Researcher: The target is a DUF1844 domain-containing protein from Actinomycetota: MSNTPDPENSRTNKTNEAGQEKLAELDRLRNEILSSSPEIVIANHCFGLFELAAIYLSDSPPRLRDATLAIDALAGLAGSIKGRLGEYELEILDGISQLRLAFVQMSTLSTETAKTD

The starting design is a 73-residue minibinder: MARAFRLLKEAAERLVRRGGLDEEEADEAILEAVEEVADEIEEELPGEGRRLSPREVRRLYYILKFFYRAARR

Here is the predicted structure of the unmutated complex.
Amino acid sequence: MSNTPDPENSRTNKTNEAGQEKLAELDRLRNEILSSSPEIVIANHCFGLFELAAIYLSDSPPRLRDATLAIDALAGLAGSIKGRLGEYELEILDGISQLRLAFVQMSTLSTETAKTD
Amino acid sequence: MARAFRLLKEAAERLVRRGGLDEEEADEAILEAVEEVADEIEEELPGEGRRLSPREVRRLYYILKFFYRAARR
């Protein structure tokens, strides 16, 4: 409500303009999301969970507990929307299977490595 | 898009067949392969000249790296 002109008011105007540019950019990004089909947008989130799981499994030593959380989250998401991702569904389900196989293999290697020592 | 995992899986298998890569060389080859997959995906996007974001490229990289390491076993 009150606008008091002073030297800091000039800085406030620059911050206002930077804030308005950020709001316009956010609106542009929002519109980019809406321009894509929901199947594509949601599949990309699934790919993100796959990436997260893969990152946890790739650490030294592998972060197996964290990986399990990411894998279960991906599987739960895919399961709850079964039949609704069209052409992405089979790839995502195959990816979950590959993650679980990798998890088991890394769990076995971790146990075998510990025993060898 | 519909075939992103397939493209990444196929790229990983080609890298494994090439062979002879140490860890650093493998990471560089994976990045090159990701850029090729990204180009192929970008050709399928509506609006010519549209590019994948750095976050999307990072995603392809770590997924391809996962498939590469899995295929080596």

What does the site look like?

Modeller: It is mostly helical. Target Phe47, Phe50, Ala54, Leu99 and Ala102 form a hydrophobic surface flanked by acidic Glu51 and Glu91, facing the binder's first and third helices. All structures and binding effects here are computed rather than measured.

Researcher: Binder Ala4 touches target Phe47, Arg58 pairs with target Glu51, and Phe66 covers the hydrophobic surface. Can you tell me whether A4K, R58K and F66N together damage the interface?

Modeller: Yes, predicted binding suffers greatly, and no reliable pose emerges. Losing the ring's packing is a plausible cause, but the substitutions aren't separated.

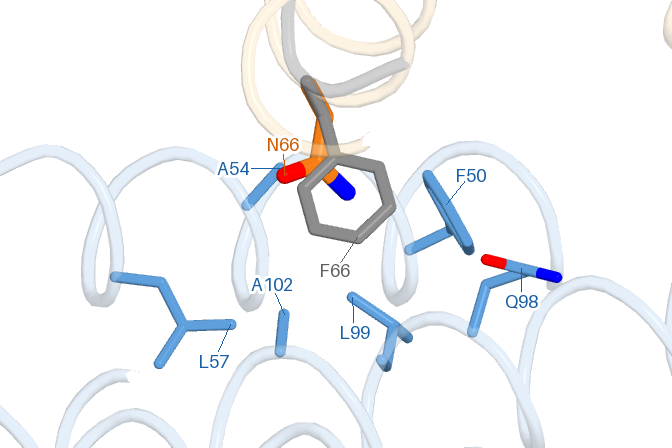
F66N overlaid on the earlier pose near target Phe50, Leu99 and Ala102, with the old side chain gray, the new orange and target residues blue. Only one of the repeated predictions is pictured each time, with dashes for its possible hydrogen bonds; the text goes by what most predictions agree on, which may be fewer bonds.

Researcher: Binder Arg69, in helix 3, grazes target Ser58. Briefly: R69K and binding?

Modeller: No predicted effect. Lysine keeps the charge and the same glancing contact, so the starting design remains the current lead.

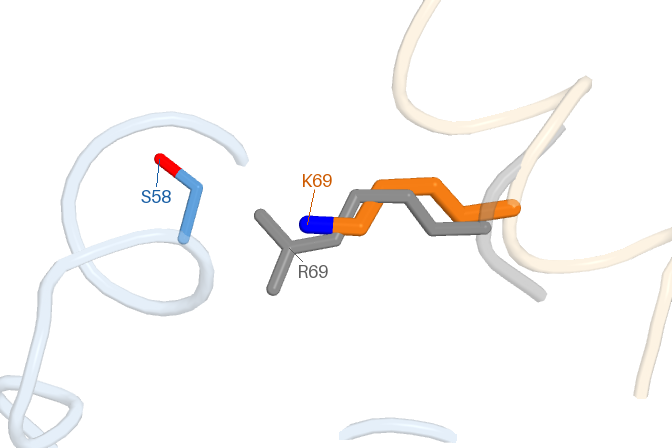
R69K beside target Ser58.

Researcher: Binder Arg59, in helix 3, salt-bridges target Glu51, hydrogen-bonds to the Asn44 backbone and lies against Phe47 and Gly48. Does R59K hurt binding?

Modeller: Yes, it is predicted to hurt. Lysine merely rests against target Glu51, and binder Arg6 loses its salt bridge to target Glu91. Charge alone apparently cannot replace arginine's branched, hydrogen-bonding tip.

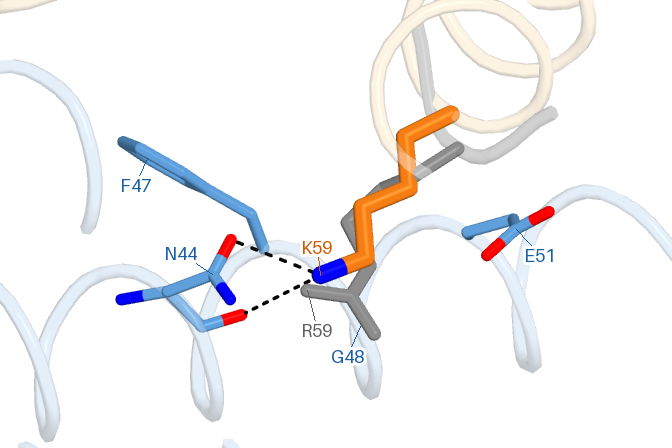
R59K with target Asn44, Phe47, Gly48 and Glu51.

Researcher: Binder Phe5, in helix 1, nestles among target Phe47, Phe50, Glu91, Ile92 and Gly95. True or false: F5K would outperform the current lead.

Modeller: False, it is expected to underperform badly, with no dependable pose. This largely nonpolar pocket probably resists a buried charge.

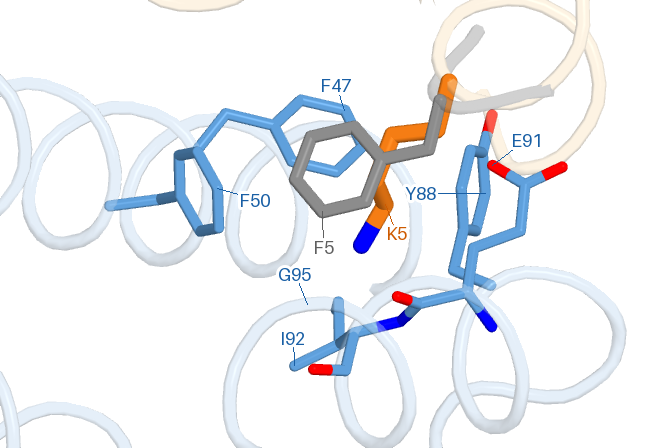
F5K overlaid on the earlier pose near target Phe47, Phe50 and Glu91.

Researcher: Binder Ala2 brushes target Glu87, Tyr88 and Glu91, binder Glu42 in helix 2 has no steady partner, and Arg58 pairs with target Glu51. Is combining A2L, E42D and R58I likely to be harmful?

Modeller: Yes, the prediction is much worse, and the binder's placement is uncertain. The lost salt bridge may matter, though no substitution is isolated.

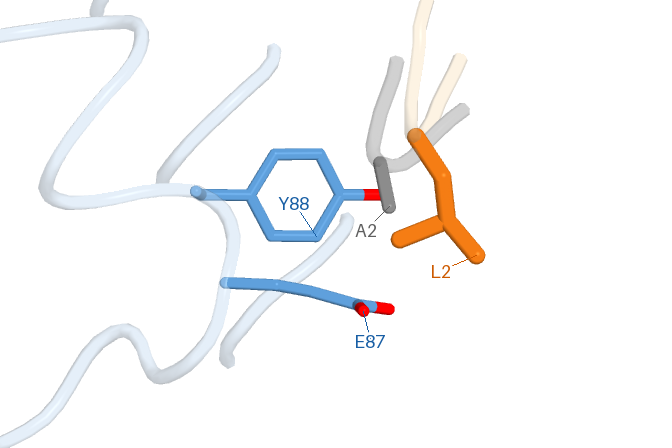
A2L near target Glu87 and Tyr88.

Researcher: Is R69W, replacing the arginine that skims target Ser58, a neutral change?

Modeller: Yes, neutral in the model. Tryptophan reaches target Ala102 and Met106, but the extra packing brings no evident gain, and it isn't kept.

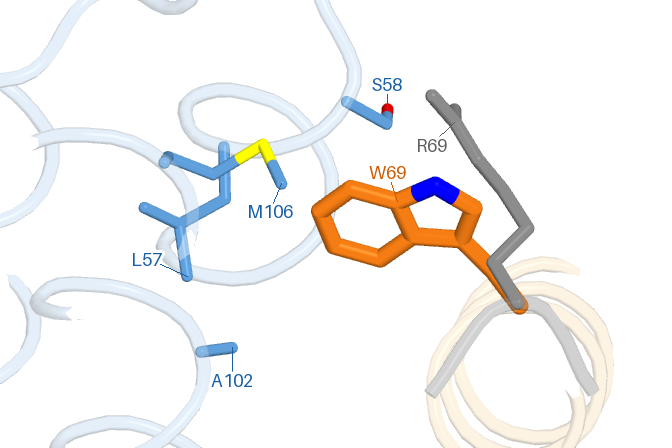
R69W with target Ser58, Ala102 and Met106.

Researcher: Binder Phe5 fills its pocket, Tyr62 in helix 3 leans on target Ile55, and Arg69 grazes target Ser58. Do F5L, Y62N and R69K together damage the interface?

Modeller: No, predicted binding benefits, and this variant becomes the current lead. Leu5 retains target Phe47, Phe50 and Glu91, Asn62 hydrogen-bonds to target Glu51, and Lys69 to the target's Ser58 backbone. Binder Lys9 trades target Asp94 for Gln98, and binder Arg6 loses its salt bridge. The new hydrogen bonds may help, but R69K alone is neutral and no single substitution can take the credit.

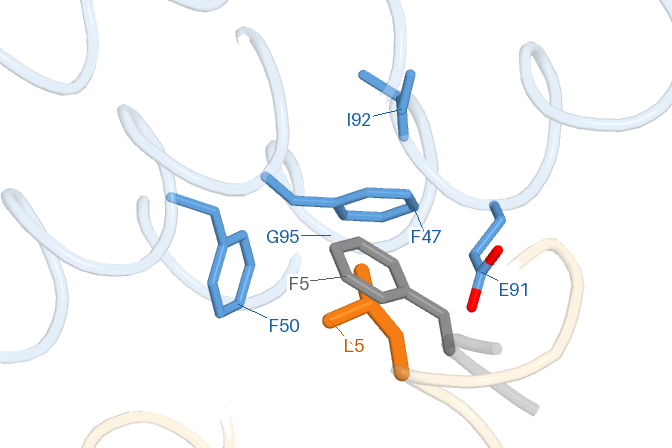
F5L among target Phe47, Phe50 and Glu91.

Researcher: The binder's terminal Arg73 just reaches target Met106. Briefly: R73K and binding?

Modeller: No computed effect, so arginine stays. Lysine brushes target Leu109 instead, seemingly exchanging one marginal contact for another.

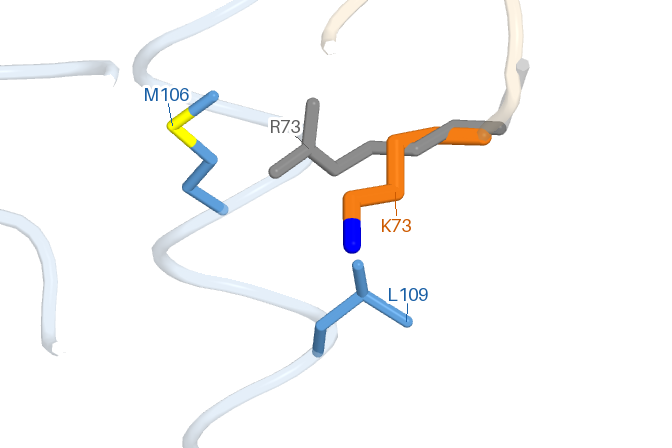
R73K near target Met106 and Leu109.

Researcher: Binder Arg59 engages target Asn44, Phe47 and Glu51, Phe66 covers the hydrophobic surface, and Lys69 bonds to target Ser58. Does combining R59N, F66Y and K69Y hurt?

Modeller: Yes, modelled binding falls sharply, leaving no trustworthy pose. Given R59K, losing arginine is a suspect, although either tyrosine could contribute.

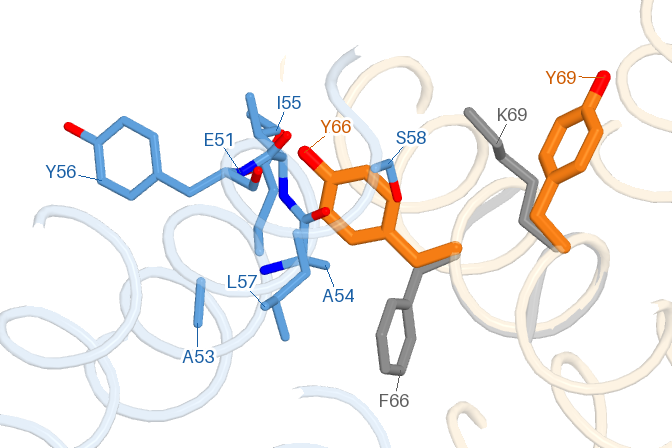
F66Y and K69Y overlaid on the earlier pose near target Ala54, Leu57 and Ser58.

Researcher: Binder Met1, in the opening loop, now rests on target Phe47. True or false: M1Y would outperform the current lead.

Modeller: False, it is predicted to do far worse. Tyrosine only skims target Ile40, Phe47 and Tyr88, and binder Lys9 loses packing against target Gln98. A rigid ring may fit less easily than flexible methionine.

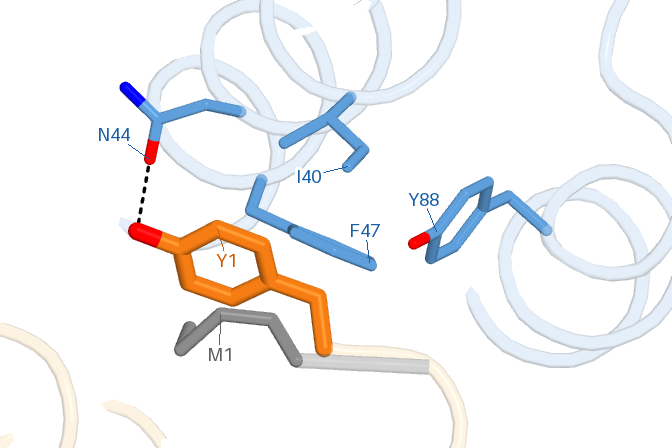
M1Y with target Ile40, Phe47 and Tyr88.

Researcher: Is R59H likely to be harmful, where arginine bonds to target Asn44 and Glu51?

Modeller: Yes, it is expected to be very harmful, and no clear pose forms. Histidine is shorter and mostly uncharged, so it probably cannot hold both partners.

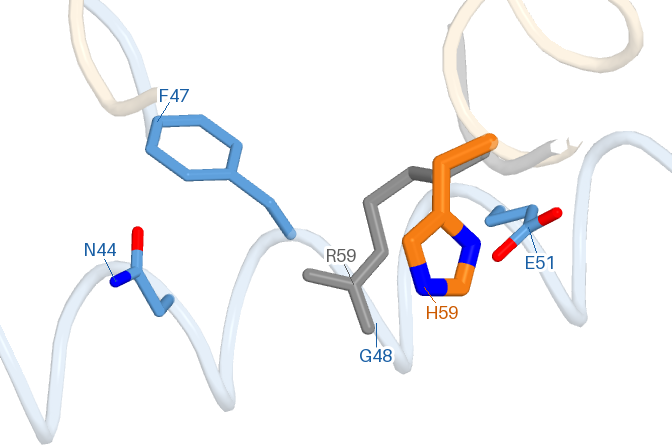
R59H with target Asn44, Phe47 and Glu51.

Researcher: Binder Ile63, in helix 3, sits against target Phe50 and Glu51. Is I63K neutral?

Modeller: No, it's strongly detrimental in the prediction. The binder shifts, with lysine hydrogen-bonding to target Asn44 and touching Phe47, perhaps to avoid burying its charge.

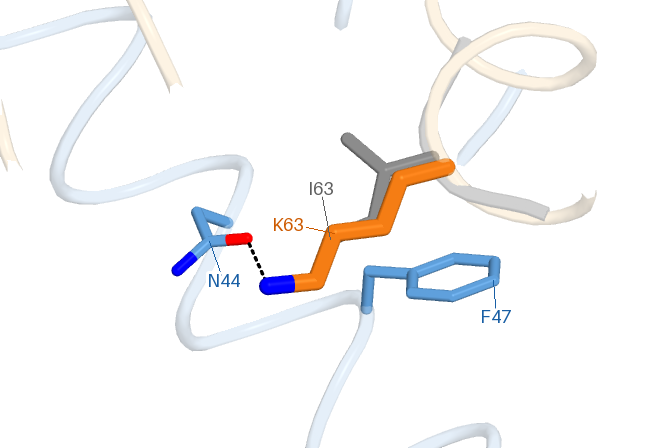
I63K near target Asn44 and Phe47, with the old binder overlaid on the new pose.

Researcher: Binder Arg3 grazes target Glu91, Asn62 bonds to target Glu51, and Ile63 meets target Phe50. Can you tell me whether R3N, N62Q and I63L damage the interface?

Modeller: Yes, computed binding suffers greatly, without a settled pose. Side-chain length at 62 or branching at 63 may matter, but the effects can't be disentangled.

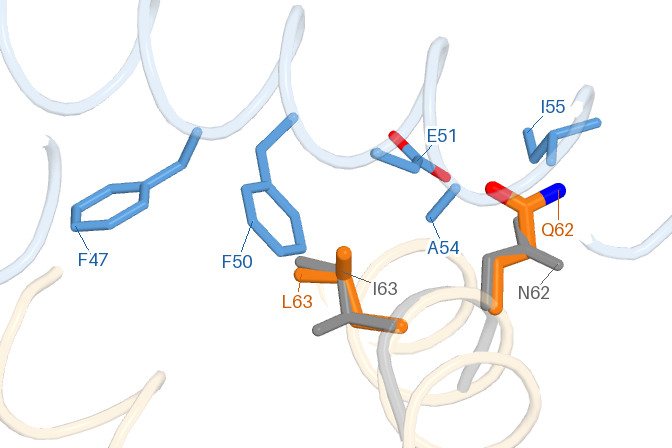
I63L and N62Q overlaid on the earlier pose near target Phe50, Glu51 and Ile55.

Researcher: Binder Arg73 still brushes target Met106. Briefly: R73Q and binding?

Modeller: It improves predicted binding and joins the current lead. Glutamine only grazes target Gln105 and Leu109, so the contacts don't explain the gain.

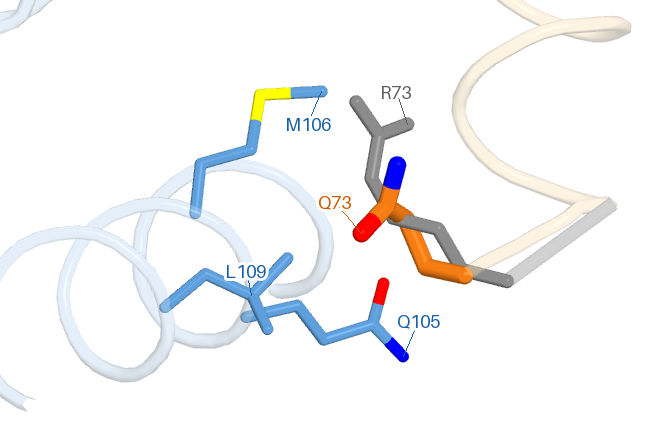
R73Q near target Gln105, Met106 and Leu109.

Researcher: Does I63R hurt, replacing the isoleucine against target Phe50 and Glu51?

Modeller: Yes, it hurts modelled binding severely. In an altered pose, arginine salt-bridges target Glu91 and Asp94 and hydrogen-bonds to Gln98. These bonds apparently don't compensate for the original nonpolar fit.

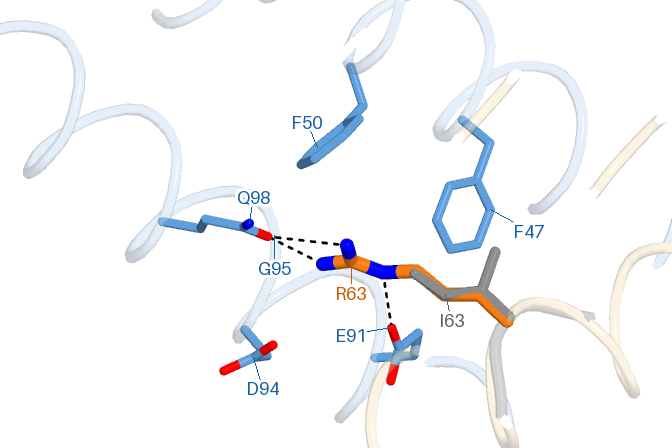
I63R near target Glu91, Asp94 and Gln98, with the old binder overlaid on the new pose.

Researcher: Binder Ala2 now lies against target Glu87 and Tyr88. True or false: A2M would outperform the current lead.

Modeller: False, the two are predicted to tie, and alanine stays. Methionine contacts only target Glu87, suggesting that bulk adds little at this loop position.

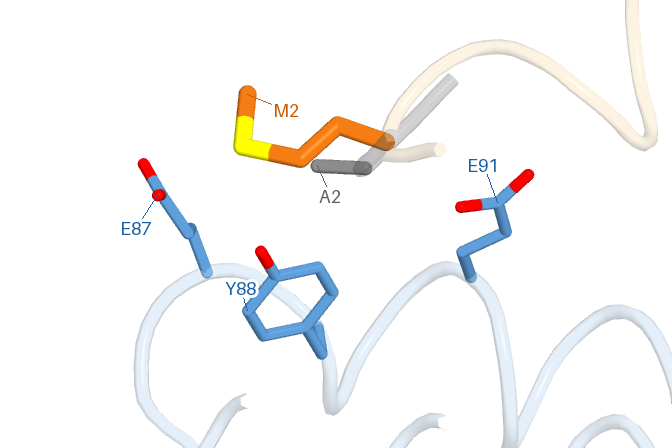
A2M with target Glu87, Tyr88 and Glu91.

Researcher: Binder Phe66 contacts target Phe50, Ala54, Leu57, Leu99 and Ala102. Is F66L likely to be harmful?

Modeller: No, it is expected to be neutral, though it isn't kept. Leucine loses target Phe50 and Leu99 but adds Ser58, while binder Ala70 reaches target Ala102 and some contacts near the binder's N-terminus lapse. A smaller hydrophobic residue seems sufficient.

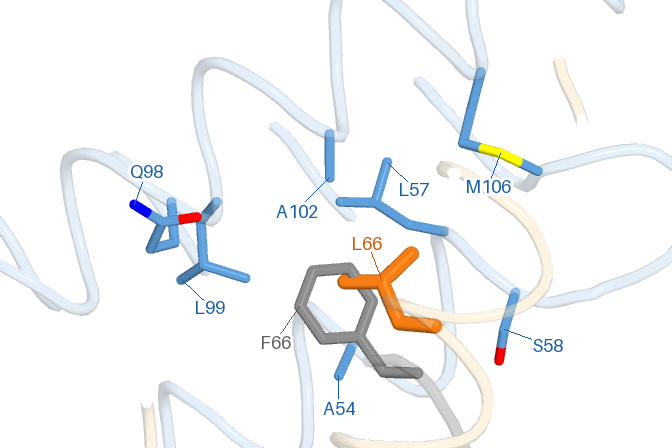
F66L among target Ala54, Leu57, Ser58 and Ala102.

Researcher: Is I63D neutral, at the contact with target Phe50 and Glu51?

Modeller: No, it's predicted to be highly detrimental, with no reliable placement. Aspartate probably sacrifices nonpolar packing and repels target Glu51.

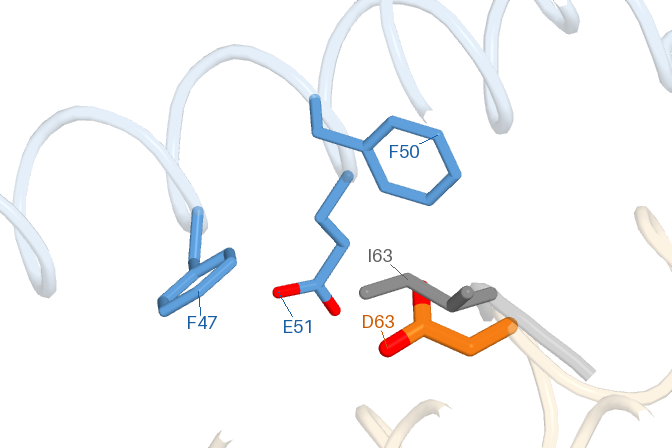
I63D with target Phe47, Phe50 and Glu51.

Researcher: Binder Ala4, in helix 1, makes a backbone hydrogen bond to target Glu91. Does A4M damage the interface?

Modeller: No, predicted binding benefits, and the substitution is kept. Methionine preserves that bond and adds packing against target Phe47, which plausibly explains the gain.

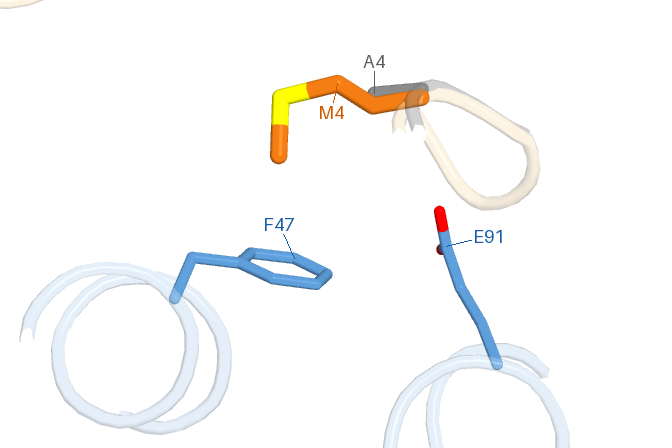
A4M beside target Phe47 and Glu91.

Researcher: Which design comes out best overall?

Modeller: The one carrying A4M, F5L, Y62N, R69K and R73Q. Its modelled interface is confident, and it is predicted to bind far better than the start: MARMLRLLKEAAERLVRRGGLDEEEADEAILEAVEEVADEIEEELPGEGRRLSPREVRRLYNILKFFYKAARQ

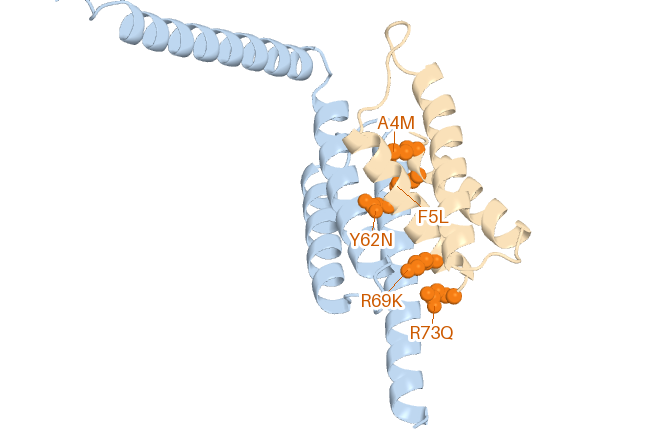
The final complex, with the target pale blue, the binder pale orange and side chains that differ from the start as orange spheres.

Researcher: What does this target want from a binder?

Modeller: The predictions favor nonpolar side chains over target Phe47, Phe50 and their neighbours: methionine at binder position 4, leucine or phenylalanine at 5, isoleucine at 63, and phenylalanine or leucine at 66. Beside them, binder Arg59 links target Asn44 and Glu51. Binder Arg58 and Asn62 also engage that glutamate, though their separate worth is unresolved. Position 69 is tolerant, and glutamine is favored at 73 for unclear reasons.

They disfavor lysine at 5, tyrosine at 1, lysine or histidine in place of Arg59, and either charge at 63, even when it offers new salt bridges.